# A nanobody against a putative iron utilization protein

The target was a putative iron utilization protein from Pseudomonadota, possibly a single domain of it.

Target sequence: MNSPQSIHRVMHEIKRRKLKVVRVTDLTPLMRRITLQGPELAGFISLGTDDHVKLFFPQTPQEHAALEALTATSDKDAPRPPMRDYTPRRYDENSGELDIDFVLHGEGPAATWAAQAKPGQFLHIAGPRGSMVVPDMFDSYLLIGDETAIPSIARRLESLPANRAALVVVEVANQQEQQTFASAAQVDVIWIVRSEQNLVDVVRRLEMPEGKLYAWVATESGLSRKVRRVLLDEFGLEDDFVKAAGYWKLSDTEE

Starting nanobody, numbered sequentially along the chain: QVQLQESGGGLVQPGGSLRLSCAASGSTFRISRMGWYRQAPGKQREQVATIKSRDRTNYADSVKGRFTISRDNAKNTVYLQMNSLKPEDTAVYYCNAERLLNNGYVEESWGQGTQVTVSS

Structure prediction before any mutation:
């Protein structure tokens, strides 16, 4: 009897970590990789490709002070810094480094911090609290998202063995935001430019990969629901094997 | 570019049957939809039947129950089995294919058409 053959959750001990920025690398004009390091990363676990960690972005001296004191005491009157969920893109146990990729689009606290980040700065993180593990039980994968999904998509593609197939659809701001994915699997990528093509229309035109299929969608909340409806209602995909999540919400980005 | 070649048209009596074939060649990777359209003299071209991923089919109301679209992926060929033919089915039948490009745009291709005539 081999590994479990069902999608399942694994819970982790929630740890809060203060980490140091050791590298900043621009992958594309609007995607910045920030490499974090620190002894608190020992034992970092992320078993799911769509896991997230919470990042803390204090905006005031009071929030900075509250954040530095979080592990010592709980003070319900202390100001709470903005928090954002991010994909732990890569953890290298040998170097003790954690990569997090930031979309440099918008005016939120995470994008603002990432735009000015440089070596020597610190970032507090927490988690991941748990992982949703998708075992190697599928013949093929359909991965749909925008820039915010690229780190999770990249992790999935890197995890696949050679005899698997993936169809990937990524909506980006412009052609300069396209990336190359590393994978042993057979990967077919469609890159659409947000101002030129409608994601739902492109999804409706897909030829679904053969075999037992896992579908994963991460976009703006409303859009992810629309894509999920198309996959279930028009393609008849099995509900248990379709995961759609809102990684951001249009109302939260109101300018 | 996808290139499409139709065959199987001809003259048939009312109530008869014909089987149209359309072979796709050239750049056939990621053909997302194939189908049959028809155009009778003096009328607009109309969709007859289409077939998509997972053999999802669609038929015009005027042909439901009489026509069946199918495909053979190994041969890149789509078929239209036409049974119980009526004089109003007389038209030029065109094969159509849509190919989804790596940038999300659709490349549409048409065959030259094959004549179907249903007459005593």
């Amino acid at each position: 009897m081999n590994s479990p053959q069902s999608i399942h959750r694994v819970m982790h001990e929630i740890k809060r970590r203060k980490l140091k920025v050791v590298r900043v690398t621009d992958l594309t004009p609007l995607m910045r990789r920030i490499t974090l390091q620190g002894p608190e990363l020992a034992g970092f676990i992320s078993l799911g490709t769509d896991d997230h960690v919470k990042l803390f972005f204090p905006q005031t001296p009071q929030e900075h002070a509250a954040l530095e004191a979080l592990t010592a005491t709980s003070d319900k009157d202390a100001p709470r810094p903005p928090m954002r969920d991010y994909t732990p893109r890569r953890y290298d146990e040998n170097s003790g480094e954690l990569d997090i990729d930031f979309v440099l689009h918008g005016e939120g606290p995470a994008a603002t911090w990432a735009a000015q980040a440089k070596p020597g700065q610190f970032l507090h993180i927490a988690g991941p609290r748990g992982s949703m593990v998708v075992p190697d039980m599928f013949d093929s994968y359909l991965l749909i998202g925008d820039e915010t999904a690229i780190p999770s998509i990249a992790r999935r593609l890197e995890s696949l063995p050679a005899n698997r197939a993936a169809l990937v659809v990524v909506e980006v701001a412009n052609q300069q935001e396209q990336q190359t994915f590393a994978s042993a699997a057979q990967v077919d990528v469609i890159w659409i430019v947000r101002s030129e093509q409608n994601l739902v229309d492109v999804v409706r035109r897909l030829e679904m990969p053969e075999g037992k299929l896992y579908a994963w969608v991460a976009t703006e909340s409303g859009l992810s629901r629309k894509v999920r409806r198309v996959l279930l209602d028009e393609f008849g995909l099995e509900d248990d094997f379709v995961k759609a999540a809102g990684y951001w919400k249009l109302s939260d980005t109101e300018e | 570019q996808v290139q499409l070649q139709e065959s199987g048209g001809g003259l048939v009596q009312p109530g008869g049957s014909l089987r149209l074939s359309c072979a796709a060649s050239g750049s056939t990777f990621r053909i997302s939809r194939m189908g049959w359209y028809r155009q009778a003299p003096g009328k607009q071209r109309e969709q007859v039947a289409t077939i998509k991923s997972r053999d999802r089919t669609n038929y015009a109301d005027s042909v439901k129950g009489r026509f069946t679209i199918s495909r053979d992926n190994a041969k890149n060929t789509v078929y239209l089995q036409m049974n119980s033919l009526k004089p109003e089915d007389t038209a030029v039948y065109y094969c159509n294919a849509e190919r989804l490009l790596n940038n999300g745009y659709v490349e549409e291709s048409w065959g030259q058409g094959t004549q179907v005539t249903v007459s005593s």

All structures and outcomes described here were computed, from evaluations of predicted binding interfaces, and none was measured.

## The CDR loops and the target surface

Relative to the starting design, which served as the first parent, F29L with S53E was predicted to weaken the association greatly. In the parent, the binder's Phe29 (CDR1) rested against the target's Asp188, while Ser53 (CDR2) hydrogen bonded to the target's Glu207 and Met208 backbone. The variant could not be placed reliably. A glutamate beside Glu207 might be repelled, but neither swap was tested alone.

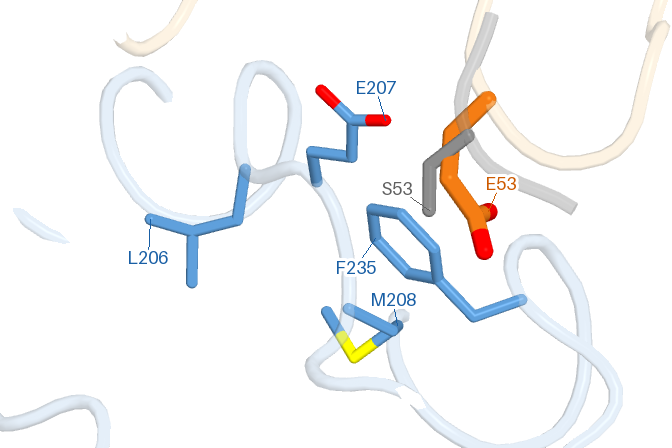
S53E beside the target's Leu206, Glu207, Met208 and Phe235, with the old side chain gray, the new one orange and target residues blue. Here and below, any dashes link polar atoms that lie close in one sampled model; the text follows the consensus of the predictions, so the two can differ.

The variant combining F29P and G104E was computed to be strongly destabilizing for binding. Besides Phe29, it replaced the CDR3 glycine whose backbone hydrogen bonded to the target's Gln197, and no dependable pose emerged. Proline and glutamate both permit fewer backbone conformations than the residues they replaced, so either loop may have been distorted.

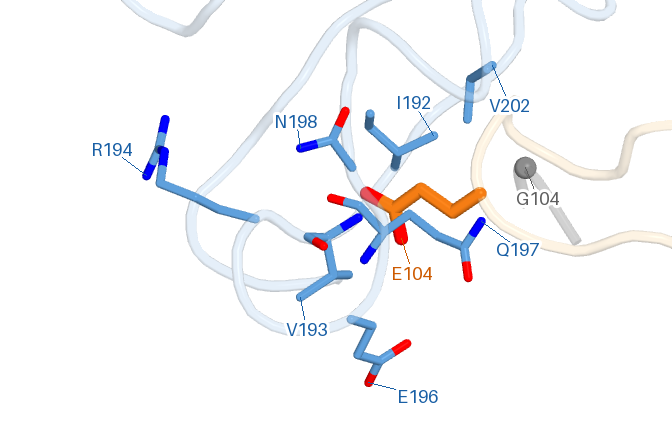
G104E laid onto the parent's pose, near the target's Ile192, Glu196 and Gln197.

The binder was next altered by R30K and Y105Q, and its predicted grip stayed about the same. Arg30 (CDR1) had formed a salt bridge with the target's Asp188 and lain against Ile190, whereas lysine only grazed Asp188. Tyr105 (CDR3) had hydrogen bonded to the target's Glu196 and leaned on Gln197, which glutamine merely brushed. New hydrogen bonds from the binder's Ser32 and Lys52 to the target backbone at Arg205 and Arg204 may have compensated. The parent was retained.

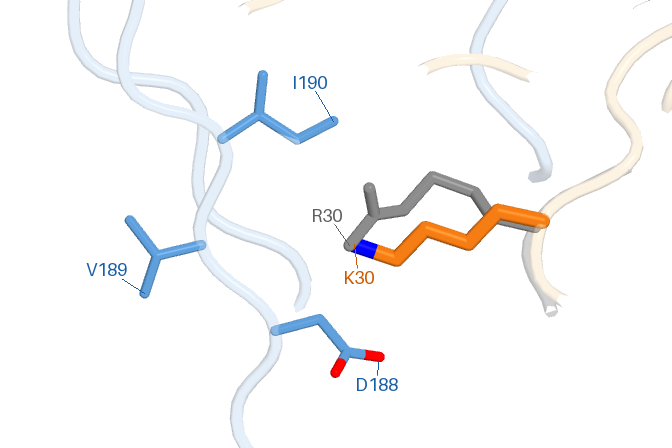
R30K beside the target's Asp188, Val189 and Ile190.

Compared with the parent, R56L with G104N greatly weakened the modelled association. Arg56 (CDR2) had lain against the target's Phe235, and Gly104 had supplied the backbone bond to Gln197. The variant's position on the target was uncertain. This second loss involving Gly104 suggested a need for glycine, although another swap accompanied it both times.

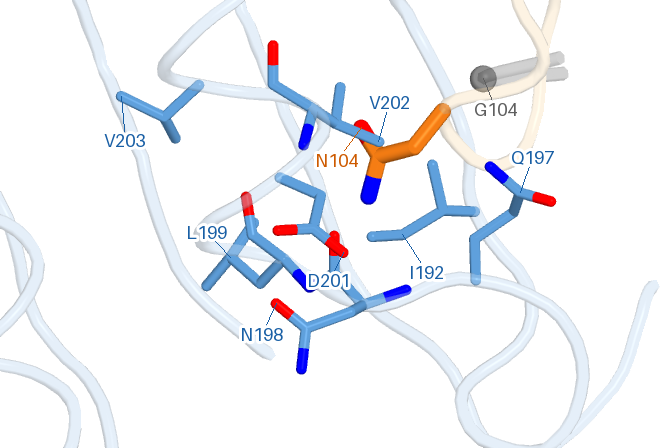
G104N laid onto the parent's pose, near the target's Ile192, Gln197 and Val202.

Pairing S53M with L101Y was predicted to destabilize binding severely. Methionine lacks the hydroxyl with which Ser53 could bond to the target's Met208 backbone, and tyrosine added bulk in CDR3 where Leu101 had only skimmed the target's Ile190. Without a credible pose, the two effects could not be separated.

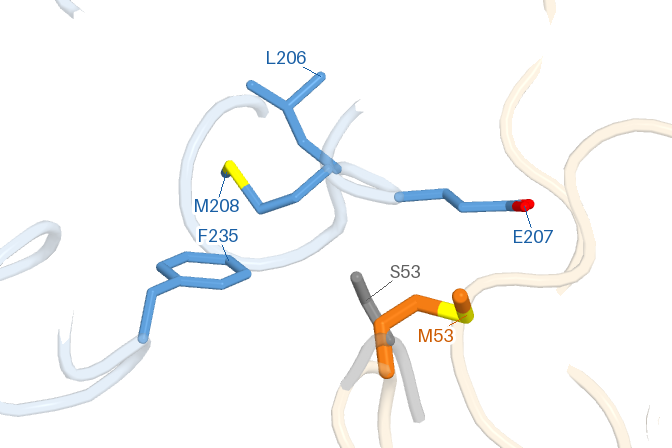
S53M beside the target's Leu206, Glu207, Met208 and Phe235.

The swaps N102I and N103D, both in CDR3, loosened the computed grip considerably. Asn102 had shared a main-chain hydrogen bond with the target's Trp191, and Asn103 had lightly touched Ile190 through Ile192 and Gln197. Again no pose was convincing. A branched side chain or a new negative charge may have disturbed this pairing with the target strand.

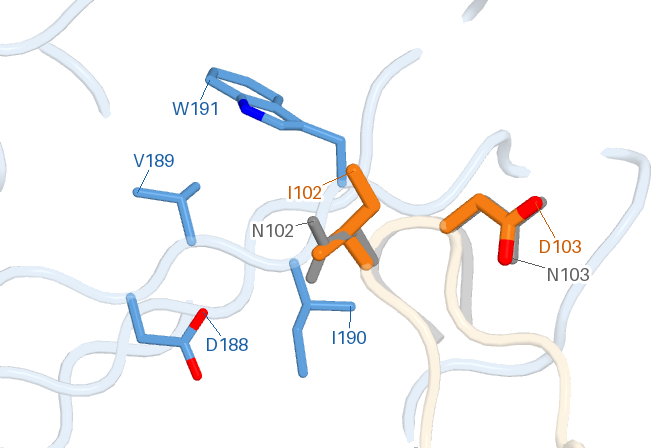
N102I and N103D beside the target strand from Asp188 to Trp191.

## The target's Asp188 strand and Glu207 loop

Relative to the parent, F29N was predicted to strengthen the association. The phenyl ring had pressed on the target's Asp188, while asparagine only brushed Asp188 and Glu207. The binder's Arg30 now packed against Asp188, although Arg54 lost its contact with the target's Met208. A small polar residue plausibly suited this acidic patch and left Arg30 more room. This variant became the parent.

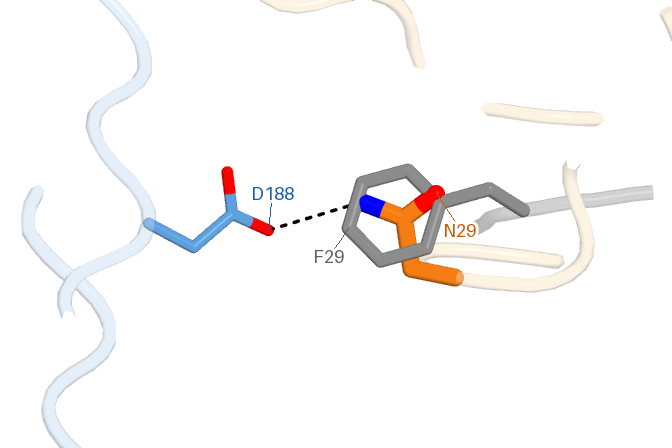
F29N beside the target's Asp188.

The variant carrying N103H was computed to be strongly destabilizing for binding. Histidine kept the asparagine's glancing contacts with the target's Trp191, Ile192 and Gln197, but not with Ile190. The binder's Arg30 stopped packing on Asp188, while Ser53 and Arg54 settled against the target's Met208. The ring may have shifted the binder, though these small changes hardly explained so large a loss.

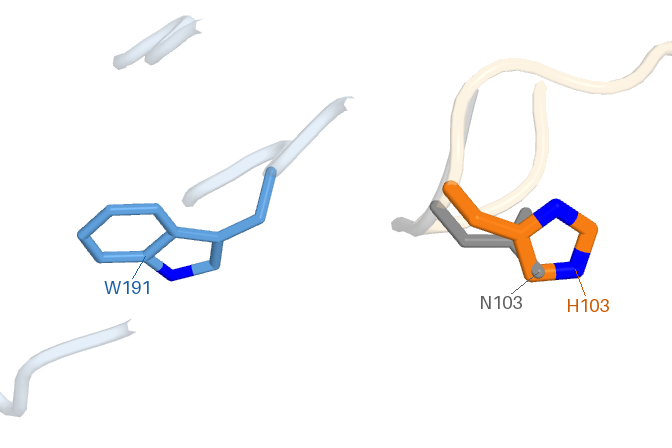
N103H beside the target's Trp191.

When the binder was altered by S53K and N102H, its predicted grip loosened sharply. Lys53 still lay against the target's Glu207 and Phe235 and gained a salt bridge to Glu207, but gave up the serine's hydrogen bond to the Met208 backbone. His102 preserved the main-chain bond to the target's Trp191 and added a hydrogen bond to Asp188. The added polar contacts thus did not rescue the variant, perhaps because one or both side chains were too large.

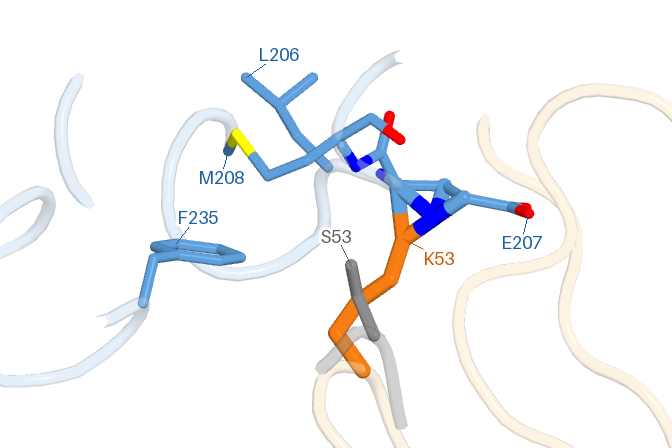
S53K beside the target's Leu206, Glu207, Met208 and Phe235.

Against the same parent, N29F with R33T weakened the modelled association. The restored phenylalanine lay on the target's Asp188 again, and the binder's Arg30 lost its packing there, mirroring the F29N result. Thr33 (CDR1) grazed the target's Arg205, where arginine had made no lasting contact, and the binder's Ser53 traded its bond to the Met208 backbone for one to Leu206. The reversion was a likely contributor, but R33T was not isolated.

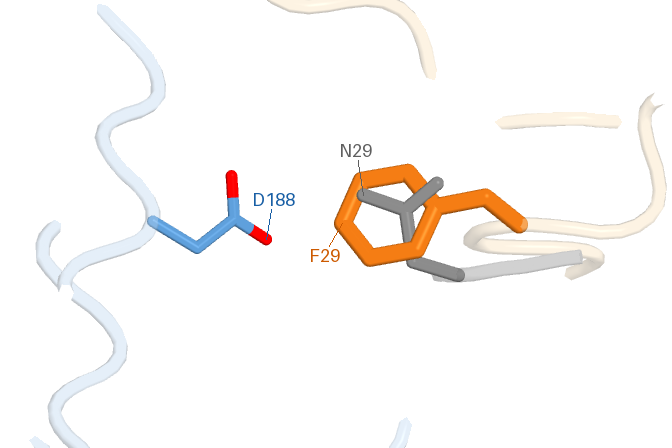
N29F beside the target's Asp188.

## Around the target's Arg205

The combination of K52R and N102S was predicted to stabilize binding and was carried forward. Lys52 (CDR2) had made no consistent contact, whereas arginine approached the like-charged Arg205 of the target. Ser102 kept the main-chain bond to Trp191, and the binder's Val106 lost its packing on Arg205. These contacts did not explain the gain, and neither swap could be credited alone.

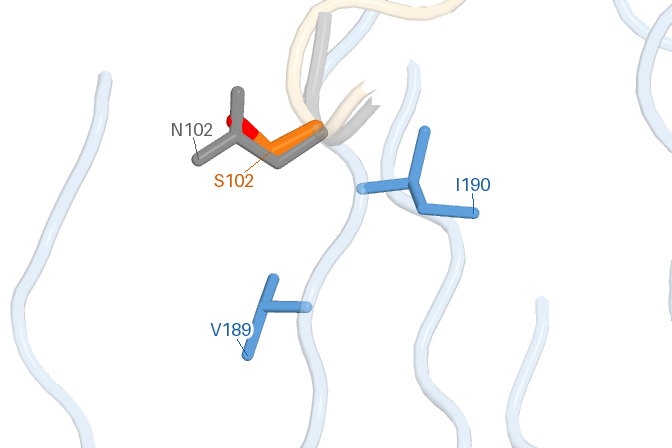
N102S beside the target's Val189 and Ile190.

The new parent was altered by L100G, which greatly loosened its computed grip. Leu100 (CDR3) had nestled among the target's Ile190, Val202, Arg205 and Leu206, and glycine held none of these contacts. The salt bridge from the binder's Glu98 to Arg205 also disappeared. New contacts with Arg205 from Gly104 and Val106 did not make up for this, suggesting that the leucine was a hydrophobic anchor.

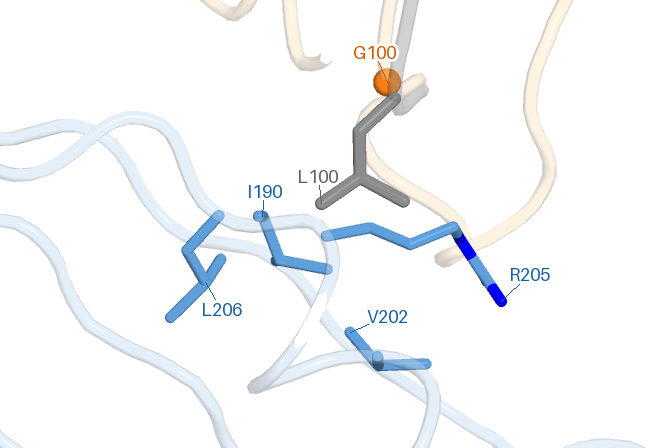
L100G among the target's Ile190, Val202, Arg205 and Leu206.

## CDR1 and the tip of CDR3

Relative to the parent, S32G with Y105R was predicted to strengthen the association, and both swaps were kept. Ser32 (CDR1) had rested on the target's Arg205, while glycine lightly touched Arg205 through Glu207. Arg105 only skimmed Glu196 and Gln197, giving up the tyrosine's hydrogen bond and packing. The binder's Gly104 lost its bond to Gln197, but the Ile31 backbone gained one to Glu207. Glycine may have let CDR1 settle closer, or arginine may have complemented the charge of Glu196.

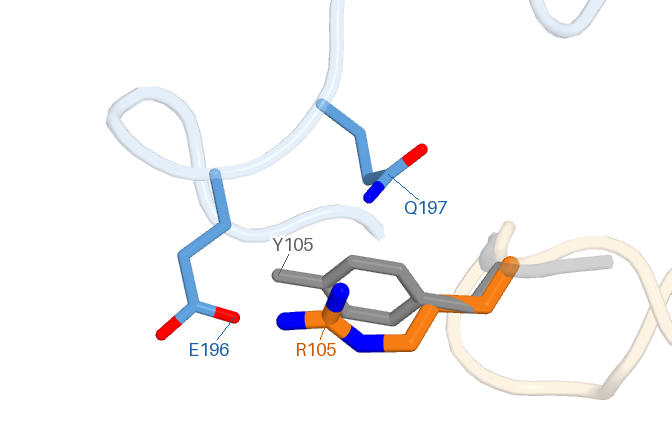
Y105R beside the target's Glu196 and Gln197.

The variant bearing I31S was computed to be severely destabilizing for binding. Ser31 merely grazed the target's Glu207. The backbone bonds to Glu207 from binder positions 30 and 31 were lost, as was a hydrogen bond that Asn29 had by then formed with the target's Asp188, although Ser53 gained a backbone bond to Glu207. Because the isoleucine had bonded through its main chain, its side chain probably served to hold CDR1 in shape.

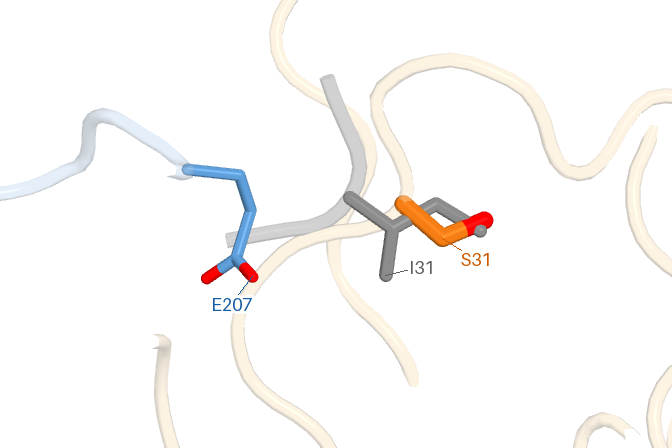
I31S beside the target's Glu207.

The binder was then altered by N103K, and its predicted grip loosened. Lysine kept the asparagine's light contacts with the target's Ile190 through Ile192 and Gln197 and also brushed Gln175. The contacts offered no clear cause, but together with N103H the result suggested that larger side chains fit poorly here.

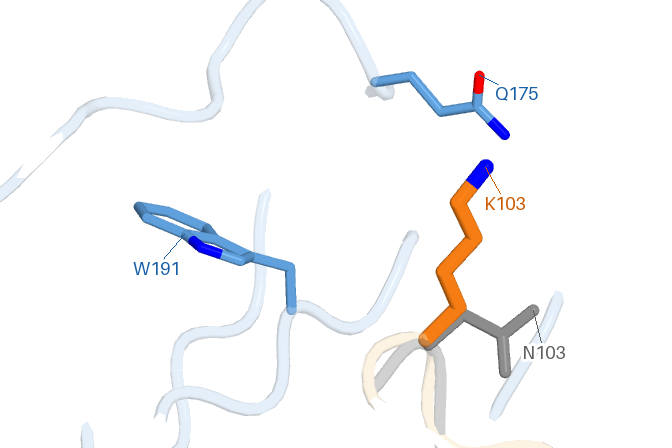
N103K beside the target's Gln175 and Trp191.

## The interface as a whole

The best design carried F29N, S32G, K52R, N102S and Y105R. It had a confidently modelled interface and was predicted to bind far better than the starting nanobody.

Final sequence: QVQLQESGGGLVQPGGSLRLSCAASGSTNRIGRMGWYRQAPGKQREQVATIRSRDRTNYADSVKGRFTISRDNAKNTVYLQMNSLKPEDTAVYYCNAERLLSNGRVEESWGQGTQVTVSS

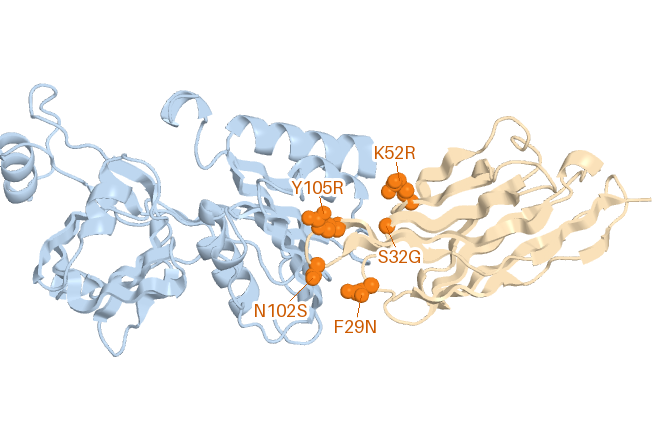
The final complex, with the target pale blue, the binder pale orange and side chains that differ from the start as orange spheres.

The predictions favored a hydrophobic side chain at binder position 100, where leucine covered the target's Ile190, Val202, Arg205 and Leu206, flanked by Glu98 and Val106 on Arg205. In CDR1 they favored a small polar Asn29 and a basic Arg30 facing the target's Asp188, though lysine at 30 was tolerated in one paired swap. They also favored the bulky Ile31, which apparently positioned the loop backbone against the target's Glu207. The binder's framework Arg71 formed a salt bridge with that same glutamate, Ser53 bonded to the target's Met208 backbone, and Arg54 and Arg56 lay on Phe235. Position 102 paired with the target's Trp191 through its main chain, with small polar residues in the best designs.

The predictions argued against stripping the side chain from Leu100, reducing Ile31 to serine, enlarging Asn103 or restoring phenylalanine at 29. Less certainly, since these positions changed only in pairs, they favored leaving Ser53 and Gly104 in place. Overall, this target appeared to prefer a binder with a hydrophobic anchor and compact loops able to make close backbone contacts.